The surface this binder covered on the archaeal hydrogenase accessory protein HypB was mostly helical. It combined an acidic stretch near the N-terminus, dotted with hydrophobic side chains, with a histidine-rich helix and the loop leading into it. The binder was a 65-residue minibinder that met this surface mainly through its second and third helices. Nothing was tested at the bench: all structures and effects on binding were computed.

Target sequence: MHRIEVEAEVDLLAENKRLAEENRKFFKEKGILAVNIMGAIGSGKTLLIEKTIERLNDLKVGAILGDVVCKADYERVSRHGIKAEAINTGKECHLDAHLVHHKIRKFEDVDILLIENVGNLICPVDFDLGEDLRVVMVSVTEGDDVVEKHPKIFTIADVVIINKVRLAEFVGADVEKMKRDVEKLNSRAKLILMDLKEGIGLEEWINYLRDEYVSRNSG

Starting binder: DEEVEEIIREINEYMDENNSLSFRGYMLRFIYLYKEMGFGDDYEEYLRVIDKVIDAYEEYVERNQ

Modelled complex:
């Protein structure tokens, strides 16, 4: 029994990789910048998506929300009038390429697709979705050792967002330590200090996305 | 098409027997059955089948929540 389950799991991981490449091909062919947003519950992923939609009013933005328990995040994002889809993972702690593939045809006419992964800093590391950008979002309220405690996800990040930086003093978090920890693990990642509620770092994020979109479609 | 519906029916029965709503479990059972039936050579067929399987999963979860 264990041997059969191990073979099926190996096959599922192999098929995830193949399907991620199909998703990647689809995004390239349609000129879509696909963004996978990872981070624990409470890091600010949904608010980031909402603020991004508000600021990118000259581009067609779509969203996929990986919310297992309820559709609250989906409903929040949907109120902005963009194409949005929810994914139920049945209590799995991550999205995979099959679930994304099932939804992507609905987004063939968007410029940027924002994928909110399940709120976890561990599980998403091994599951390529076919995305162009991997964003890892953490909050100072998670403790200034959060990067140190979860090194693998930061090694794969294209962008790291440290959110809620206006709270650092109040919670006793050393933002400079968090920055050094990210840089030690991944010197090539774009690092953005942010406070979404105060609007800090949002323009830097928006400009980065615009540059990546232009680069995606110029080459 | 009849083969795909039979696979879906078998997966749903398996999920019922195990009292599970897990997407991972659904997909592991699918992969096992798909390989048993010899569908491994045509990836375009896999892509068409997986869309139907995920539709079935979504229906299964809706009915069994």
């Amino acid at each position: 029994m264990h041997r059969i389950e191990v073979e099926a799991e190996v096959d599922l991981l192999a098929e995830n990789k193949r399907l991620a490449e199909e998703n990647r091909k689809f995004f390239k062919e349609k000129g879509i910048l696909a963004v996978n947003i990872m981070g624990a519950i409470g890091s600010g992923k949904t608010l980031l998506i909402e603020k991004t939609i508000e600021r990118l009013n000259d581009l067609k933005v779509g969203a996929i929300l990986g919310d297992v328990v309820c559709k609250a995040d989906y409903e929040r994002v949907s109120r902005h009038g963009i194409k949005a889809e929810a994914i139920n993972t049945g209590k799995e702690c991550h999205l995979d390429a099959h679930l994304v593939h099932h939804k992507i045809r609905k987004f063939e006419d968007v410029d940027i697709l924002l994928i909110e992964n399940v709120g976890n800093l561990i599980c998403p590391v091994d599951f390529d979705l076919g995305e162009d950008l991997r964003v890892v979002m953490v909050s100072v309220t998670e403790g200034d050792d959060v990067v140190e405690k979860h090194p693998k996800i930061f090694t794969i990040a294209d962008v790291v967002i440290i959110n809620k930086v206006r709270l650092a003093e109040f919670v006793g978090a050393d933002v400079e330590k968090m920055k050094r920890d990210v840089e030690k693990l991944n010197s090539r990642a774009k690092l953005i200090l942010m406070d979404l509620k105060e609007g800090i770092g949002l323009e830097e994020w928006i400009n980065y996305l615009r540059d990546e979109y232009v680069s995606r479609n110029s080459g | 098409d009849e083969e795909v519906e039979e696979i879906i029916r078998e997966i749903n029965e398996y999920m019922d027997e195990n009292n599970s709503l897990s997407f991972r479990g659904y997909m592991l059972r699918f992969i096992y059955l798909y390989k048993e039936m010899g569908f491994g050579d045509d990836y375009e067929e896999y892509l068409r089948v997986i869309d139907k399987v995920i539709d079935a999963y979504e229906e299964y979860v809706e009915r069994n929540q």

Each design was built on and compared with the best one so far, called the template. All mutations were in the binder, and residues of HypB are marked as the target's.

## Design 1: positions 23 and 43

This design had tyrosine in place of Phe23 and arginine in place of Tyr43. Phe23, on helix 2, had rested against the target's Thr89, Asp96 and Leu99. Tyr43, on helix 3, had touched the target's Arg18 and Glu22 and hydrogen-bonded to its Leu19 backbone. According to the structural model, the pair greatly increased binding, and this became the template.

Tyr23 hydrogen-bonded to the target's Asp96, while Arg43 formed salt bridges with the target's Glu15 and Glu22, despite the like charge of its Arg18 nearby. Both mutations gave acidic groups a partner, which probably helped, though their shares could not be separated here.

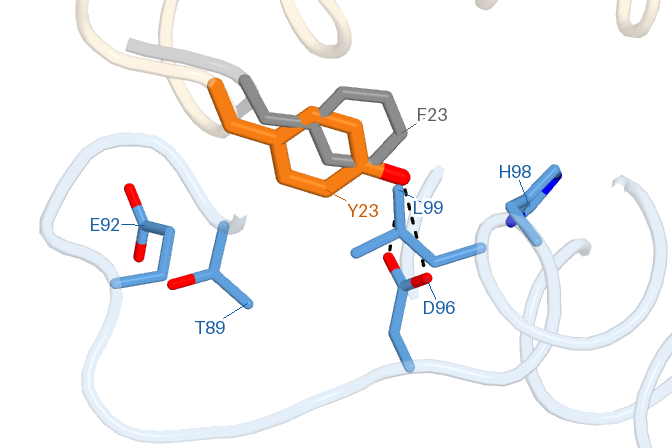
Tyrosine (orange) in place of Phe23 (gray), with the target's Thr89, Glu92, Asp96, His98 and Leu99 in blue. These views use one predicted model apiece and draw its polar contacts as dashes; the description keeps to bonds found in a majority of the models.

## Design 2: position 50

Arginine went in place of Ile50, a helix 3 residue that had leaned on the target's His98. Under this mutation, predicted affinity went down sharply. The binder could no longer be placed reliably on the target. A charged side chain may have been hard to accommodate where a nonpolar one had covered the histidine.

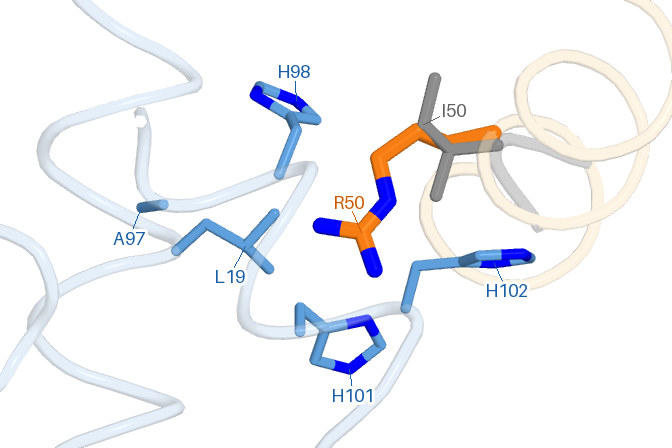
Arginine in place of Ile50, overlaid on the template's pose near the target's Leu19, His98, His101 and His102.

## Design 3: positions 51 and 54

Next came threonine in place of Asp51 and methionine in place of Ile54, both on helix 3. Asp51 had hydrogen-bonded to the target's His102, and Ile54 had sat against its His98 and His102. The computed verdict was strongly destabilizing for binding. No trustworthy complex emerged, so a lost hydrogen bond and a poorer fit both remained possible causes.

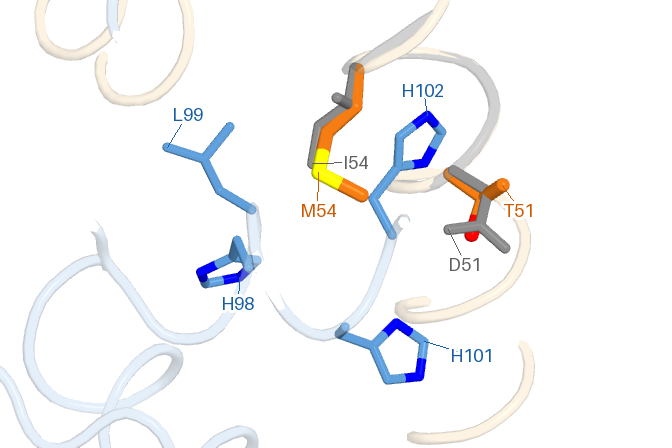
Methionine in place of Ile54 and threonine in place of Asp51, overlaid on the template's pose beside the target's His98, Leu99, His101 and His102.

## Design 4: positions 54 and 55

Here histidine stood in place of Ile54 and threonine in place of Asp55. Ile54 had contacted the target's His98 and His102, and Asp55 had hydrogen-bonded to the latter. The pair weakened predicted affinity considerably and left the binding mode uncertain. Either mutation could have disturbed the hold around the target's His102.

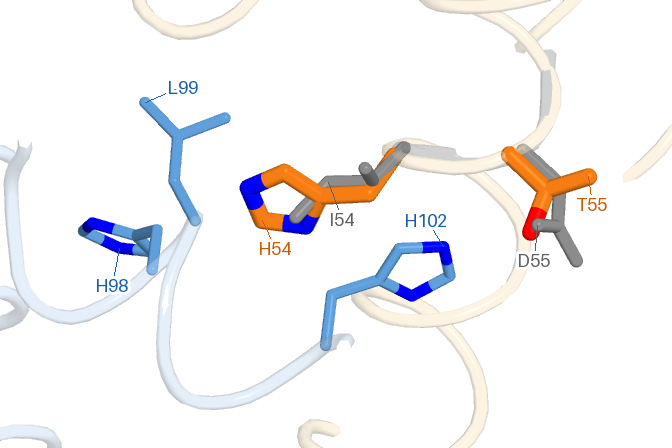
Histidine in place of Ile54 and threonine in place of Asp55, with the target's His98, Leu99 and His102.

## Design 5: positions 23 and 31

This design carried phenylalanine in place of both Tyr23 and Ile31 on helix 2. Tyr23 had touched the target's Glu92 and Leu99 and hydrogen-bonded to its Asp96, while Ile31 had covered its Asp11 and Leu12. In the model, these mutations decreased binding by a wide margin.

Phe23 retained only the target's Leu99. Phe31 additionally reached the target's Glu15, but the binder's Met27 came off the target's Leu12. The missing hydroxyl, the added bulk or both may have been responsible.

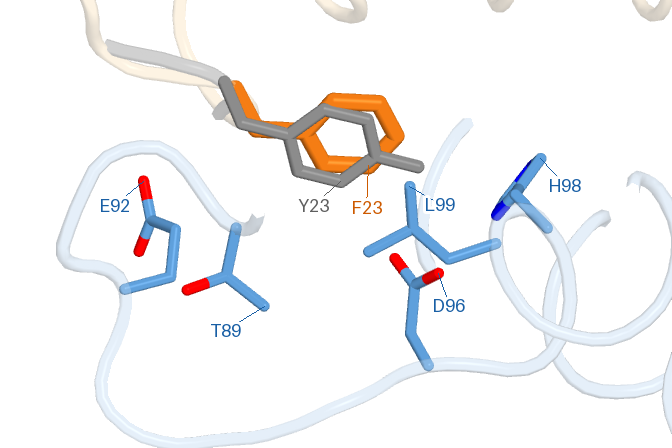
Phenylalanine in place of Tyr23, with the target's Glu92, Asp96 and Leu99.

## Design 6: positions 24 and 43

Tyrosine went in place of both Arg24 and Arg43. Arg24, on helix 2, had made a salt bridge with the target's Glu9 and a backbone hydrogen bond with its Glu92. Arg43 had paired with the target's Glu15 and Glu22. With these mutations, expected affinity fell steeply.

Tyr24 hydrogen-bonded to the target's Glu9 and kept the backbone bond, and Tyr43 lay against the target's Arg18 and Glu22. The rings apparently did not make up for what was lost, which included salt bridges at both positions.

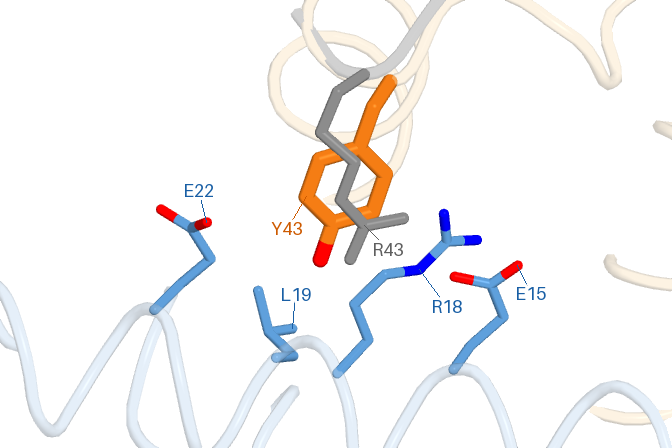
Tyrosine in place of Arg43, with the target's Glu15, Arg18, Leu19 and Glu22.

## Design 7: positions 19 and 23

The mutations were glycine in place of Asn19, a loop residue without lasting target contact, and phenylalanine in place of Tyr23, the partner of the target's Asp96. The model judged them highly destabilizing for binding and gave no dependable docked structure. Removing the hydroxyl was again a suspect, but glycine could also have loosened the loop.

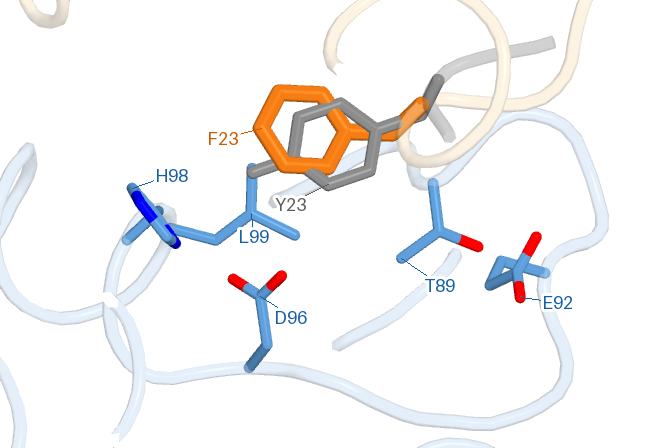
Phenylalanine in place of Tyr23, near the target's Thr89, Glu92, Asp96 and Leu99.

## Design 8: position 54

Valine in place of Ile54 trimmed one carbon from the side chain lying on the target's His98 and His102. This substantially weakened computed affinity, and no bound arrangement was convincing. Since valine is also hydrophobic and branched, the position seemed to depend on isoleucine's particular size and shape, consistent with the methionine and histidine designs.

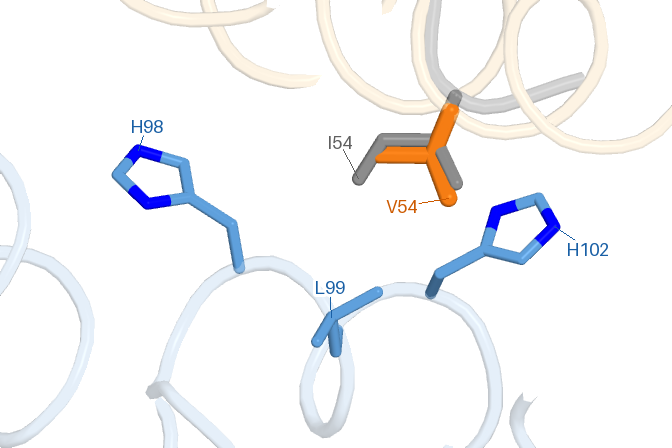
Valine in place of Ile54, with the target's His98, Leu99 and His102.

## Design 9: positions 24 and 50

This design had histidine in place of Arg24 and methionine in place of Ile50. Arg24 had engaged the target's Glu9 and Glu92, and Ile50 its His98. According to the model, the pair increased binding, and it became the template.

His24 replaced the salt bridge to the target's Glu9 with a hydrogen bond and preserved the backbone bond to its Glu92. Met50 spanned the target's His98 and His101, although the binder's Tyr46 lost its packing against the former. Methionine plausibly offered reach without the charge of the arginine tried earlier, but neither mutation was tested alone.

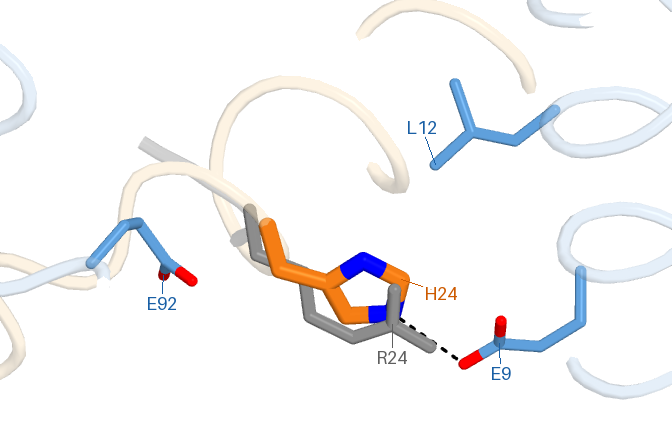
Histidine in place of Arg24, with the target's Glu9, Leu12 and Glu92.

## Design 10: position 57

Phenylalanine went in place of Tyr57, a helix 3 residue that had only grazed the target's loop at Asn88, Thr89 and Gly90. Under this mutation, modelled affinity dropped a long way. Phe57 settled against the target's Thr89, and the binder's Met50 lost the target's His101. These small shifts did not explain so large an effect.

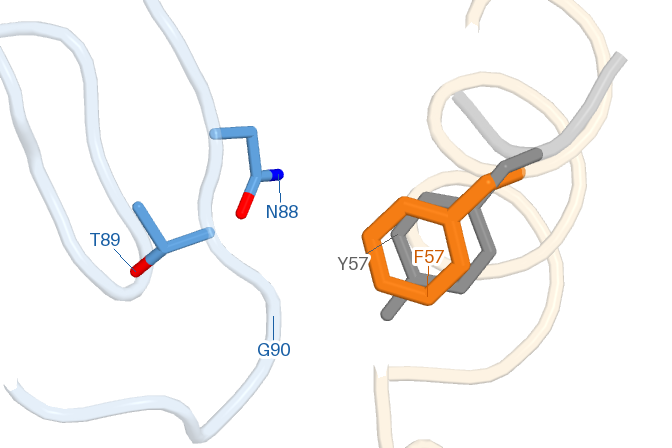
Phenylalanine in place of Tyr57, with the target's Asn88, Thr89 and Gly90.

## Design 11: position 43

The only mutation was tyrosine in place of Arg43, which had bridged the target's Glu15 and Glu22. The predicted verdict was destabilizing for binding. Tyr43 touched the target's Arg18 and Glu22 but could form no salt bridge. This suggested that attraction to the glutamates outweighed any repulsion from the target's Arg18.

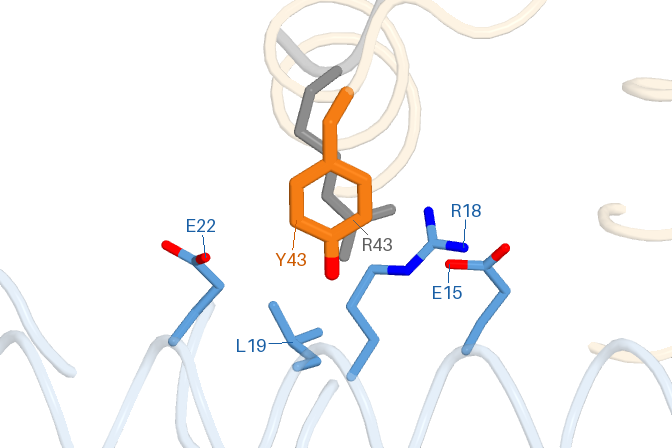
Tyrosine in place of Arg43, beside the target's Glu15, Arg18 and Glu22.

## Design 12: position 47

Histidine went in place of Leu47, which had rested on the target's His101 from helix 3. This improved predicted affinity and was carried forward in the template.

His47 kept that contact and added a hydrogen bond to the target's Glu22, while the binder's Tyr46 regained its packing against the target's His98. A ring able both to pack and to hydrogen-bond probably suited this polar spot better than leucine.

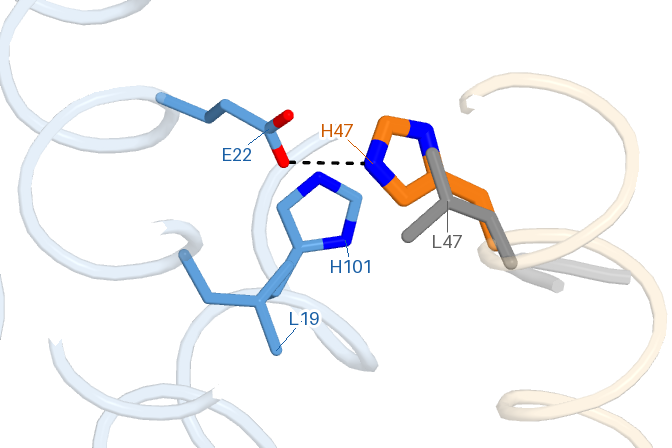
Histidine in place of Leu47, with the target's Leu19, Glu22 and His101.

## Design 13: positions 28 and 61

This design used asparagine in place of Leu28 and histidine in place of Val61. Leu28, on helix 2, had nestled among the target's Ala8, Glu9 and Leu12, whereas Val61, late in helix 3, had just brushed its Asn88. The model indicated a large decrease in binding.

Asn28 hardly reached leucine's former partners, and His61 met the target's Gly90. Lost hydrophobic packing was the likelier cause, though His61 could have contributed.

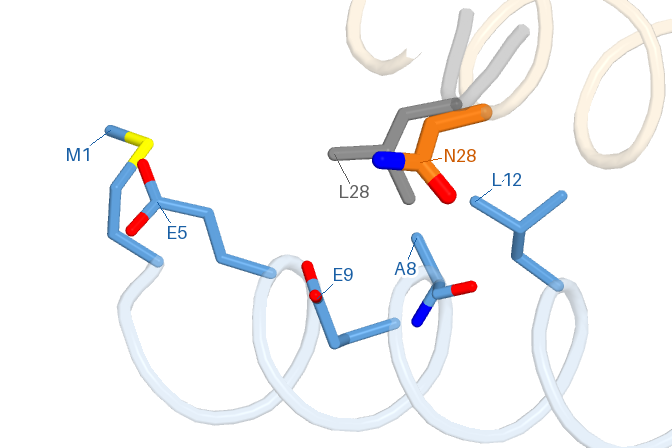
Asparagine in place of Leu28, with the target's Ala8, Glu9 and Leu12.

## Design 14: positions 23 and 47

Isoleucine stood in place of Tyr23 and asparagine in place of His47. The old residues had hydrogen-bonded to the target's Asp96 and Glu22, respectively. With both changed, computed affinity went far down, and the binder's position was unresolved. Each mutation removed a ring that had supplied packing as well as a hydrogen bond, so either might have mattered.

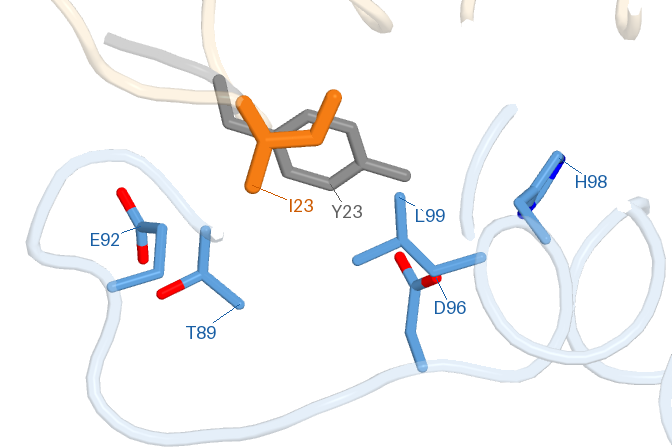
Isoleucine in place of Tyr23, with the target's Glu92, Asp96 and Leu99.

## Design 15: positions 35 and 51

Methionine went in place of Lys35 and tyrosine in place of Asp51. Lys35, on helix 2, had formed a salt bridge with the target's Asp11, and Asp51 had touched and hydrogen-bonded to its His102. The pair was predicted to be severely destabilizing for binding. With no reliable complex to inspect, the loss of either polar interaction, or crowding by tyrosine, was only a guess.

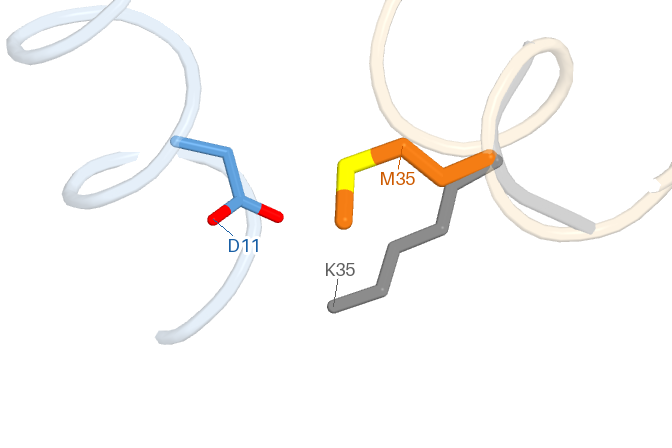
Methionine in place of Lys35, overlaid on the template's pose next to the target's Asp11.

## Design 16: positions 24 and 43

Arginine in place of His24 and tyrosine in place of Arg43 restored two starting residues. His24 had bonded to the target's Glu9 and Glu92, and Arg43 to its Glu15 and Glu22. The reversal greatly weakened expected affinity, and the model found no clear placement. Losing Arg43 probably contributed, which left the value of His24 open.

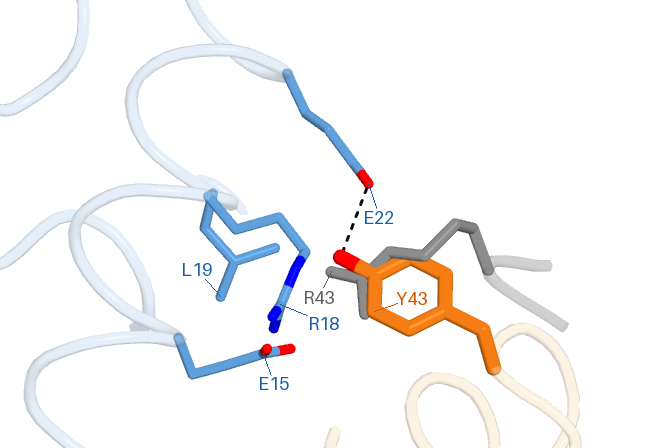
Tyrosine in place of Arg43, near the target's Glu15, Arg18, Leu19 and Glu22.

## Design 17: position 43

Tyrosine in place of Arg43, the partner of the target's Glu15 and Glu22, was now tried alone on the template containing His47. According to the model, binding decreased sharply. Tyr43 touched only the target's Arg18, and the binder's Met50 lost contact with the target's Leu19. A loss on a second template strengthened the case for a positive charge here.

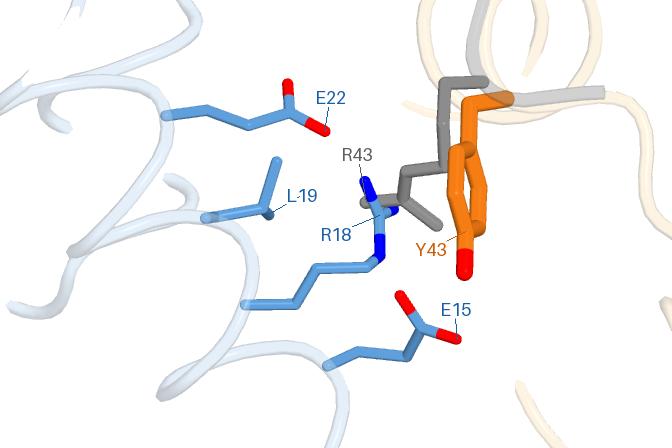
Tyrosine in place of Arg43, shown with the target's Glu15, Arg18, Leu19 and Glu22.

## Design 18: positions 21 and 43

This design had lysine in place of Leu21, a loop residue that had skimmed the target's Gly90, and methionine in place of Arg43, which had paired with its Glu15 and Glu22. Under these mutations, predicted affinity fell heavily, with no well-defined complex. A long but uncharged side chain may have been insufficient at position 43, although Lys21 could have shared the blame.

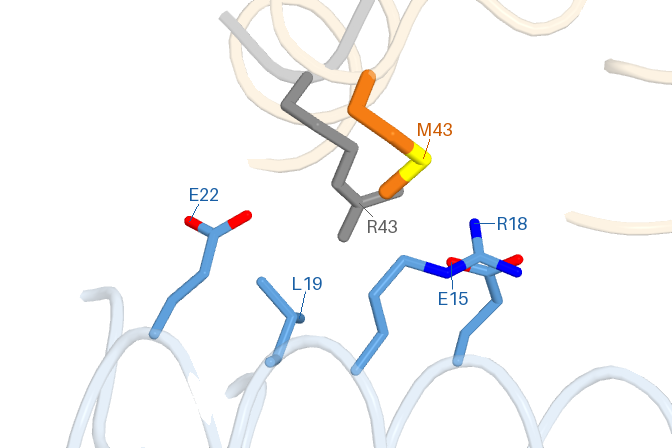
Methionine in place of Arg43, with the target's Glu15, Arg18, Leu19 and Glu22.

## What the predictions favored

The best overall was design 12, which carried Tyr23, His24, Arg43, His47 and Met50. It was predicted to bind far better than the starting binder, and its interface was modelled with confidence.

Final binder: DEEVEEIIREINEYMDENNSLSYHGYMLRFIYLYKEMGFGDDREEYHRVMDKVIDAYEEYVERNQ

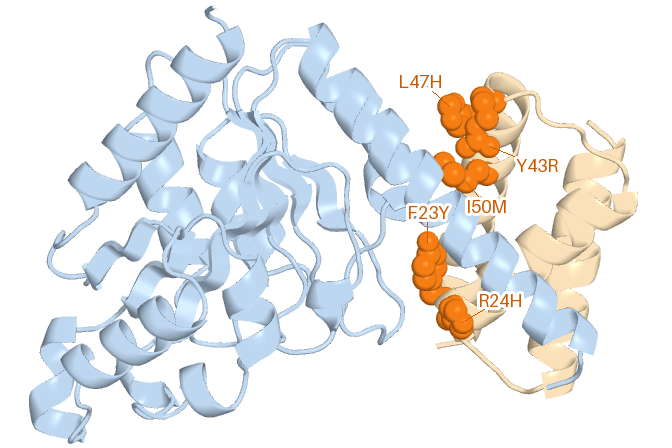
The final complex, with the target in pale blue, the binder in pale orange and the side chains that differ from the start as orange spheres.

On helix 2, the predictions favored a hydrophobic center with polar ends. Met27, Leu28 and Ile31 gathered around the target's Leu12, and Tyr32 covered its Ile4. Tyr23, His24 and Lys35 gave the target's Asp96, Glu9 and Asp11, respectively, a hydrogen-bonding or positive partner. Every mutation on this helix came paired with another, so the individual preferences remained tentative.

On helix 3, the clearest preferences were positively charged Arg43 between the target's Glu15 and Glu22, a hydrogen-bonding ring at position 47, and isoleucine at position 54. Tyr57 was also preferred to phenylalanine, for unclear reasons. Tyr46 and nonpolar Met50 lay against the target's His98, while Asp51 and Asp55 hydrogen-bonded to its His102.

The changes to avoid, by these predictions, were removing the charge at position 43, putting arginine at 50, shortening Ile54 and dropping the hydroxyl of Tyr57. With less certainty, they also argued against replacing Tyr23, making Leu28 polar, or giving up Lys35 or the aspartates facing the target's His102.